User: The target is a DUF5655 domain-containing protein from Paracoccaceae.

Target sequence: MKIADLRDEIVAAEAKAAFDVLVDGFAALAGFSVQAHEQGFLNSLRIRRGDDFCFAAIPNDEWVLAYIRRPELRRGQLTPESVMAAFPEARLNNKGEIILRIRDAATAARWLEMIRAVA

Starting binder: NRKEFVIKFLKFLKKYLIEVAGIPKKEAKEIFKDFLEDNISGAEDISDYDDEILIELLKDLLKKIKEYLKRKQ

The two are predicted to dock like this:
């Protein structure tokens, strides 16, 4: 599965733009890799810091669901408190990961800037 | 294998909700996506879960679907 195939799952143009910002932004960070992963109905963008699967993004019709996964949280640089202060709609899921529905490129850029500051 | 069976069953269940129970496609997608957002660690491979975890996830999903259908009557 290619990254373009994930992009094509998105319907809203603003969310497609957000997806492109996330792909390009993560790929530009030193030591990061970005890969499309196929699971059938739950395809995802996997973002690794070295060998650690630290971030993810799931395409949806009108948003991109962004994750800060447990390996990244264990680094102690991003906390639920700090992330939710910057993004009031972010929340913890039942697995202790921070998730945010990103609907536009501006929000995606802010999400990446926060991550870049602690990369 | 059993993990491929679980994935196929989830796809079947979503199709059943739309085609037999008459739930609008958008609402069926939202039920599954909301459930997955809360209960799957990032984009973790469901095939890596052991059988007990998969069974509990399916039970929780069915409970959520039953609650939704009860509200719609």
């Amino acid at each position: 599965m290619k990254i373009a195939d994930l992009r094509d799952e998105i319907v809203a143009a603003e969310a497609k733009a957000a997806f492109d910002v996330l792909v390009d932004g993560f790929a530009a960070l030193a030591g990061f890799s970005v890969q499309a992963h196929e699971q059938g109905f739950l395809n995802s963008l996997r973002i690794r810091r070295g060998d650690d699967f630290c971030f993810a993004a799931i395409p949806n019709d009108e948003w991109v669901l962004a994750y800060i996964r447990r390996p990244e949280l264990r680094r102690g640089q991003l906390t639920p408190e700090s992330v939710m202060a910057a993004f009031p709609e972010a929340r913890l899921n039942n697995k202790g990961e921070i998730i945010l529905r990103i609907r536009d490129a501006a929000t995606a850029a802010r999400w990446l800037e926060m991550i870049r500051a602690v990369a | 294998n059993r993990k491929e069976f679980v994935i196929k069953f989830l796809k079947f269940l979503k199709k059943y909700l739309i085609e037999v129970a008459g739930i609008p496609k958008k609402e069926a997608k939202e039920i599954f996506k909301d459930f997955l957002e809360d209960n799957i660690s990032g984009a973790e491979d469901i095939s890596d879960y052991d059988d007990e975890i998969l069974i509990e996830l399916l039970k929780d999903l069915l409970k959520k679907i039953k609650e939704y259908l009860k509200r719609k009557q």

Every effect on binding discussed here is a prediction drawn from modeled structures, with nothing measured.

What happens with the binder swaps L36→I, E37→L and I46→V?

Model: The calculation disfavors them, and no reliable bound arrangement emerges. Originally, L36 rests on target F41, I46 meets target Q39, and E37 forms salt bridges with target R91 and R101. Leucine cannot pair with those arginines, which may contribute.

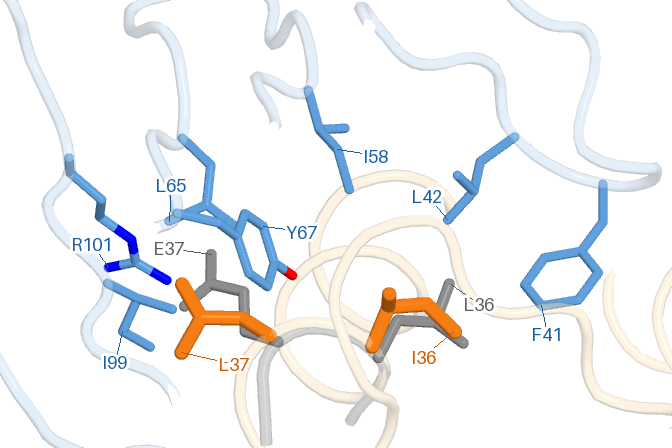
E37→L and L36→I near target F41, R101 and their neighbors, with old side chains gray, new ones orange and target residues blue. These views use one predicted model apiece and draw its polar contacts as dashes; the description keeps to bonds found in a majority of the models.

User: What about D38→G, G42→V and A43→F?

Model: This variant is also disfavored, with its placement uncertain. Glycine forfeits the salt bridge from D38 to target R91. The other swaps add bulk to a loop whose backbone hydrogen-bonds to target E97 and R46.

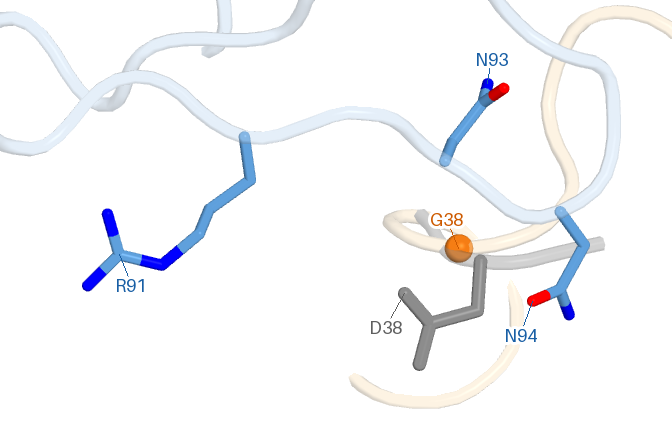
D38→G beside target R91, N93 and N94.

User: And G42→P alone?

Model: The calculation strongly favors it, making this the current lead. Glycine offered a backbone hydrogen bond to target E97. Proline bonds to target R46 instead and nestles against A56 and Y67, while binder A43 gains contact with target F53. The ring probably both fills a hydrophobic patch and stiffens the loop.

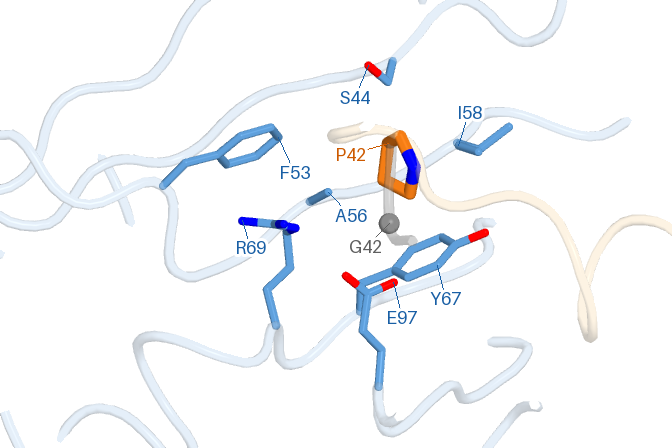
G42→P among target F53, A56, I58 and Y67.

User: How do K3→N and S41→H fare on that lead?

Model: They are strongly disfavored, leaving no dependable model of the complex. In the lead, K3 hydrogen-bonds to the backbone of target Q39, and S41 sits against target K95 while bonding to E97. Asparagine may be too short, or histidine too bulky.

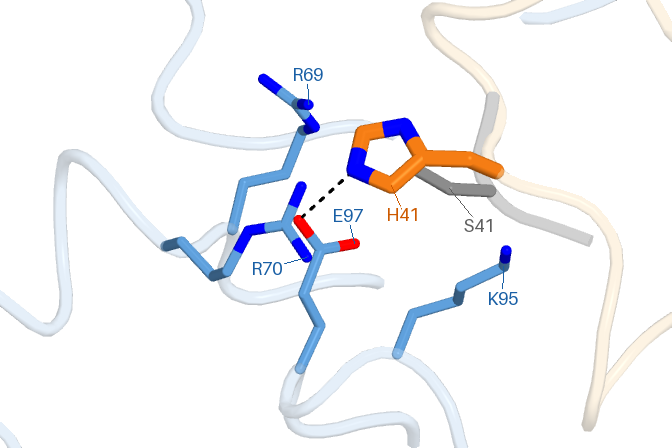
S41→H near target R69, K95 and E97.

User: What do E44→D and I46→F do?

Model: Strongly favored by the calculation, they join P42 in the current lead. The shorter aspartate keeps the salt bridge to target K95, and phenylalanine lies against target Q39, which isoleucine only grazed. That broader contact could explain the gain, but neither swap appears alone.

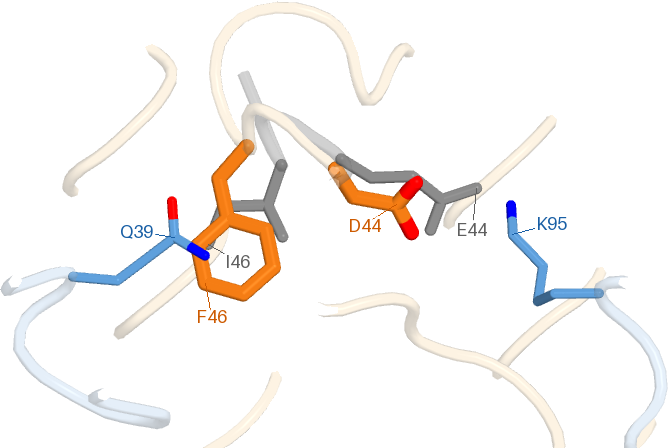
E44→D and I46→F with target K95 and Q39.

User: Suppose we add L36→E and A43→F.

Model: That pair is heavily disfavored. F43 reaches beyond target F53 to A56, Y67 and R69, but E36 largely gives up leucine's hold on target F41 and L42. Binder S41 also loses its bond to target E97. A charge beside hydrophobic residues, or a crowded loop, may outweigh the added contacts.

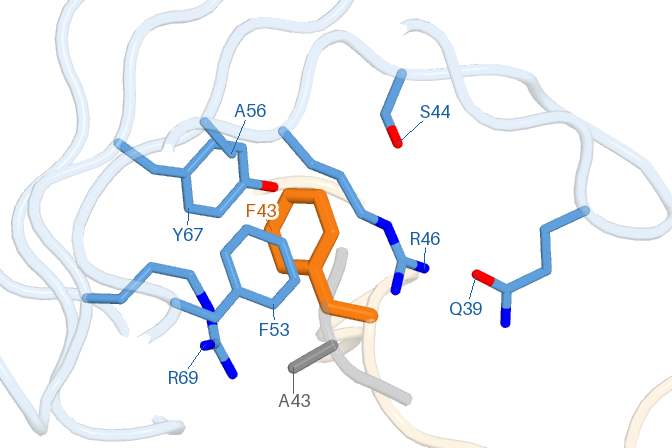
A43→F among target F53, A56, Y67 and R69.

User: And P42→V with F46→I?

Model: The calculation strongly disfavors this variant and cannot place it reliably. It removes the proline ring from target A56, I58 and Y67, and the aromatic ring from target Q39. Both replacements are hydrophobic, so shape or loop rigidity probably matters.

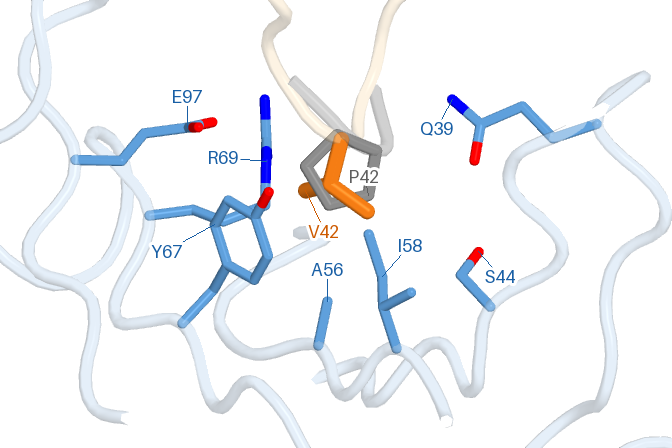
P42→V near target A56, I58 and Y67.

User: How about I7→Q, E30→W and N39→L?

Model: These are strongly disfavored too, with no trustworthy docking. Each changes the chemistry of a contact: I7 against target F41, E30's salt bridge to target R101, and N39's hydrogen bond to target N94. Their separate costs are unknown.

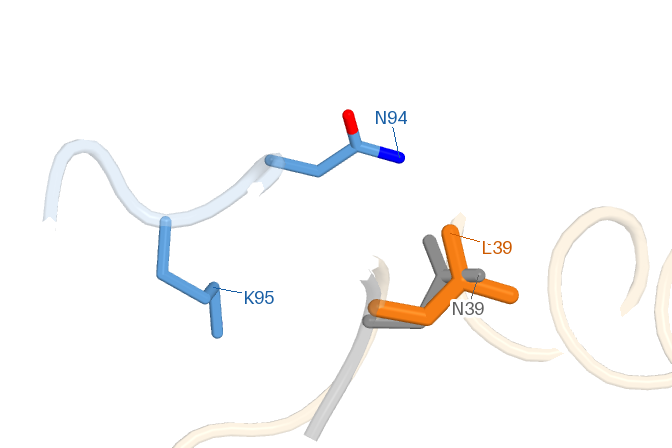
N39→L beside target N94 and K95.

User: What follows from K3→E and E37→Q?

Model: The calculation disfavors them by a wide margin. E3 scarcely reaches target Q39, where lysine made contact. Q37 still hydrogen-bonds to target N93 and R101, but loses the salt bridges to R91 and R101 and the contact with L65. This suggests that charge matters at binder position 37, though the other swap may share the cost.

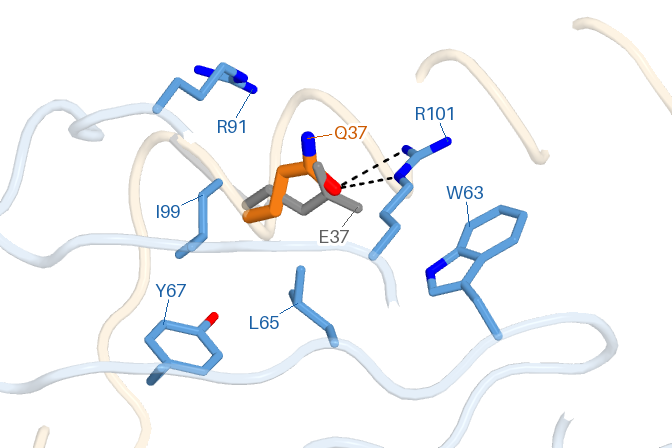
E37→Q with target L65, R91, I99 and R101.

User: And just K11→R?

Model: The calculation is essentially indifferent, so the lead keeps lysine. Both long, positive side chains lie against target F41, apparently doing the same job.

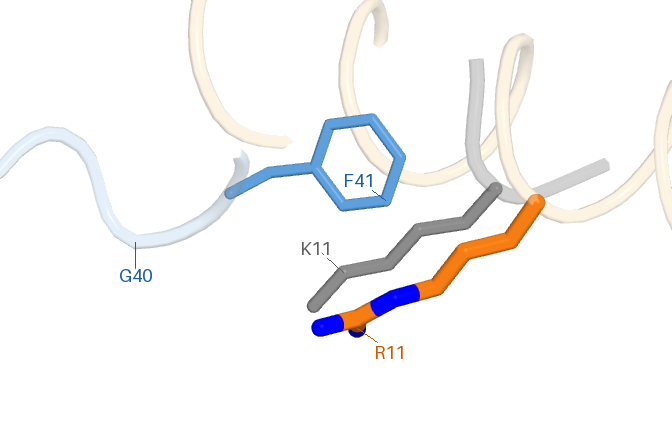
K11→R beside target G40 and F41.

User: What about D38→Q, P42→A and A43→G?

Model: This combination is strongly disfavored. Q38 touches target N93 but drops the salt bridge to R91. A42 keeps the backbone bond to target R46 yet loses A56, and G43 only brushes target F53. Trimming the loop plausibly leaves it looser and the patch less filled.

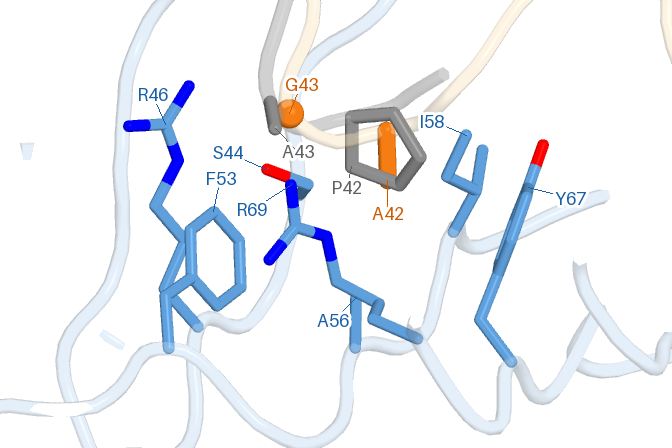
P42→A and A43→G near target R46, F53, A56 and Y67.

User: How do K33→D, D38→M and K64→A compare?

Model: They are favored by the calculation, and all three enter the current lead. D33 stays against target W63 without lysine's hydrogen bond to N60. M38 trades a salt bridge for packing along target R91 and N93, keeping the backbone bond to N94. Meanwhile, binder D34 switches its salt bridge from target R101 to R91, perhaps compensating. Binder position 64 has no lasting contact either way, and no swap can be credited individually.

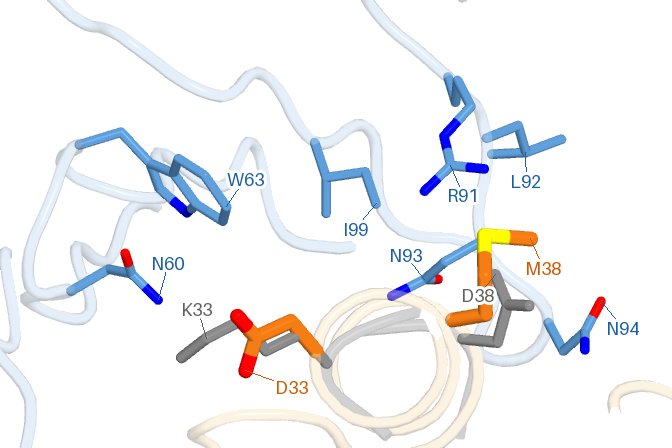
D38→M and K33→D near target N60, W63, R91 and N93.

User: From there, what do M38→Q and P42→A give?

Model: They give a strongly disfavored variant. Glutamine loses methionine's contact with target R91, and alanine loses proline's with target A56, despite an added backbone bond to E97. Both variants containing Q38 and A42 fare poorly, so the two effects remain entangled.

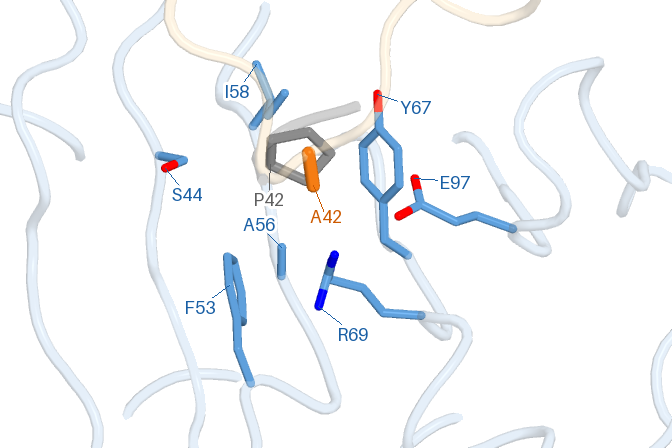
P42→A near target A56, Y67 and E97.

User: And K11→H with F32→L?

Model: The calculation strongly disfavors the pair. H11 still touches target F41 and adds a hydrogen bond to the G40 backbone. L32, however, no longer holds target F41 as phenylalanine did, and binder L36 slips off target L42. The hydrophobic cluster here may be loosening.

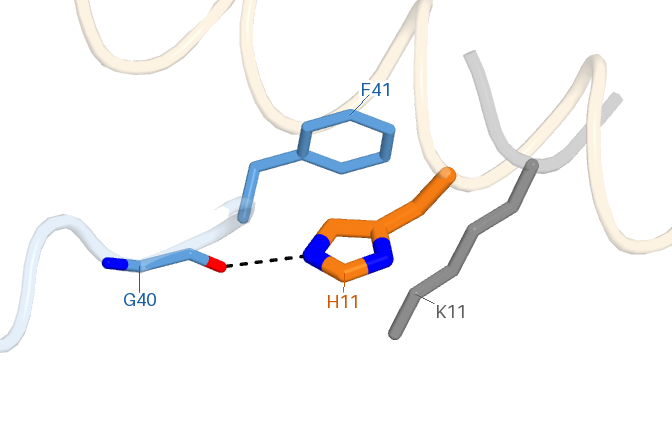
K11→H beside target G40 and F41.

User: What happens with I18→T, D34→S and I55→A?

Model: The outcome is about neutral, and the lead stays. Binder positions 18 and 55 make no sustained target contact. S34 gives up the salt bridge to target R91, and binder M38 loses its contact there too, so those interactions seem dispensable in this setting.

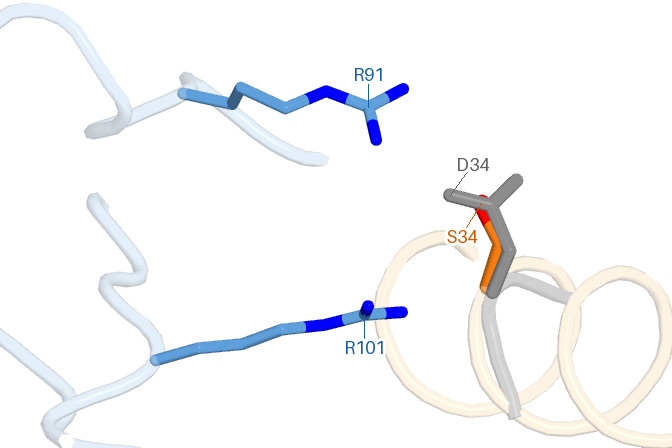
D34→S near target R91 and R101.

User: And K14→R, L17→V and D48→K?

Model: They are neither favored nor disfavored, and are not carried forward. None of these positions steadily touches the target before or after, which fits the lack of change.

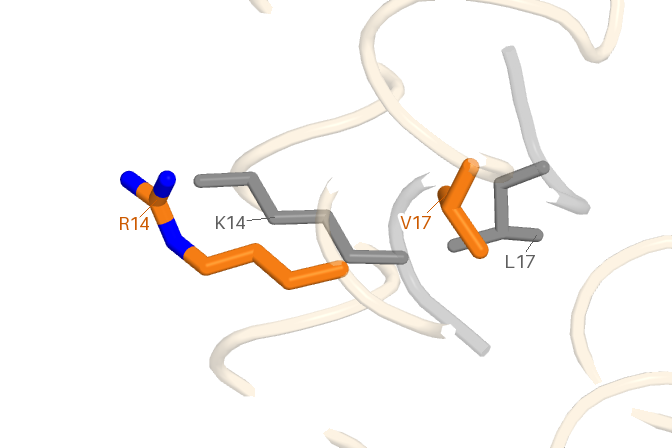
K14→R and L17→V, with no target residue close enough to draw.

User: What about K3→Y, D33→T and L36→H?

Model: The calculation comes out strongly against them. Y3 moves from target Q39 to G40 and F41, and T33 stays on target W63. H36 keeps target L42 but loses F41, as do binder L10 and K11. Tyrosine may displace those neighbors, or histidine may be too polar for the cluster.

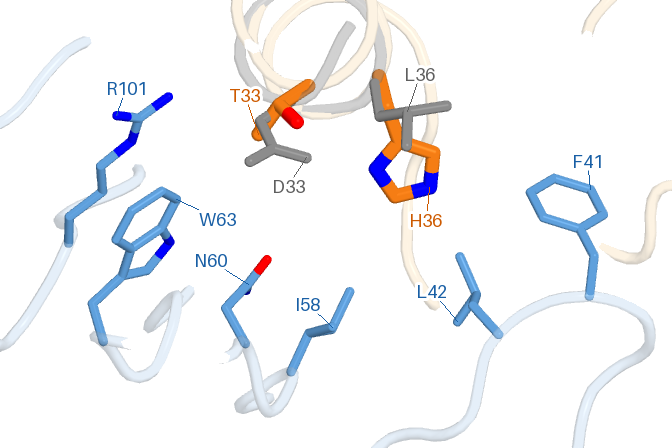
D33→T and L36→H near target F41, L42 and W63.

User: Which design comes out best, and what does this target want?

Model: The best carries K33→D, D38→M, G42→P, E44→D, I46→F and K64→A. It is strongly favored over the start, with a confidently modeled interface.

Its sequence is: NRKEFVIKFLKFLKKYLIEVAGIPKKEAKEIFDDFLEMNISPADDFSDYDDEILIELLKDLLKAIKEYLKRKQ

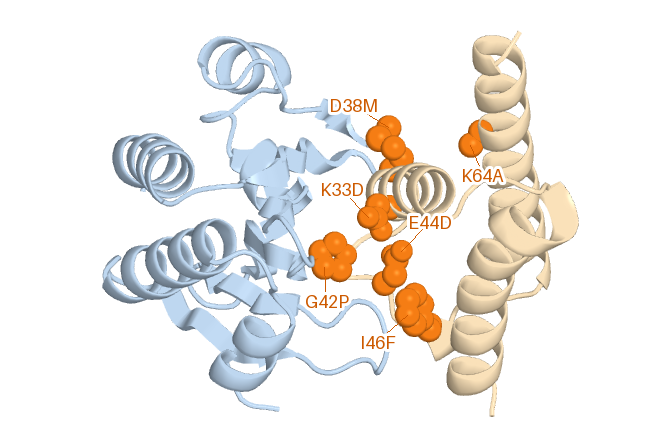
The final complex, with the target pale blue, the binder pale orange and the changed side chains as orange spheres.

The predictions favor proline at binder position 42, against target A56 and Y67, the only gain traced to a single swap. The remaining preferences are inferred mostly from combined swaps. Around that proline, they favor small S41 and A43, an acidic residue at 44 for target K95, and aromatic F46 against target Q39.

Target F41 is best surrounded by the binder's hydrophobic I7, L10, F32 and L36, with lysine or arginine at 11. Target R91 and R101 suit a negative glutamate at binder position 37. Beside it, M38 and N39 hydrogen-bond to target N94, through backbone and side chain respectively.

The predictions argue against polar replacements in the cluster around target F41, removing the charge of binder E37, replacing P42, or resizing its small neighbors. Extra contacts alone do not ensure better predicted binding.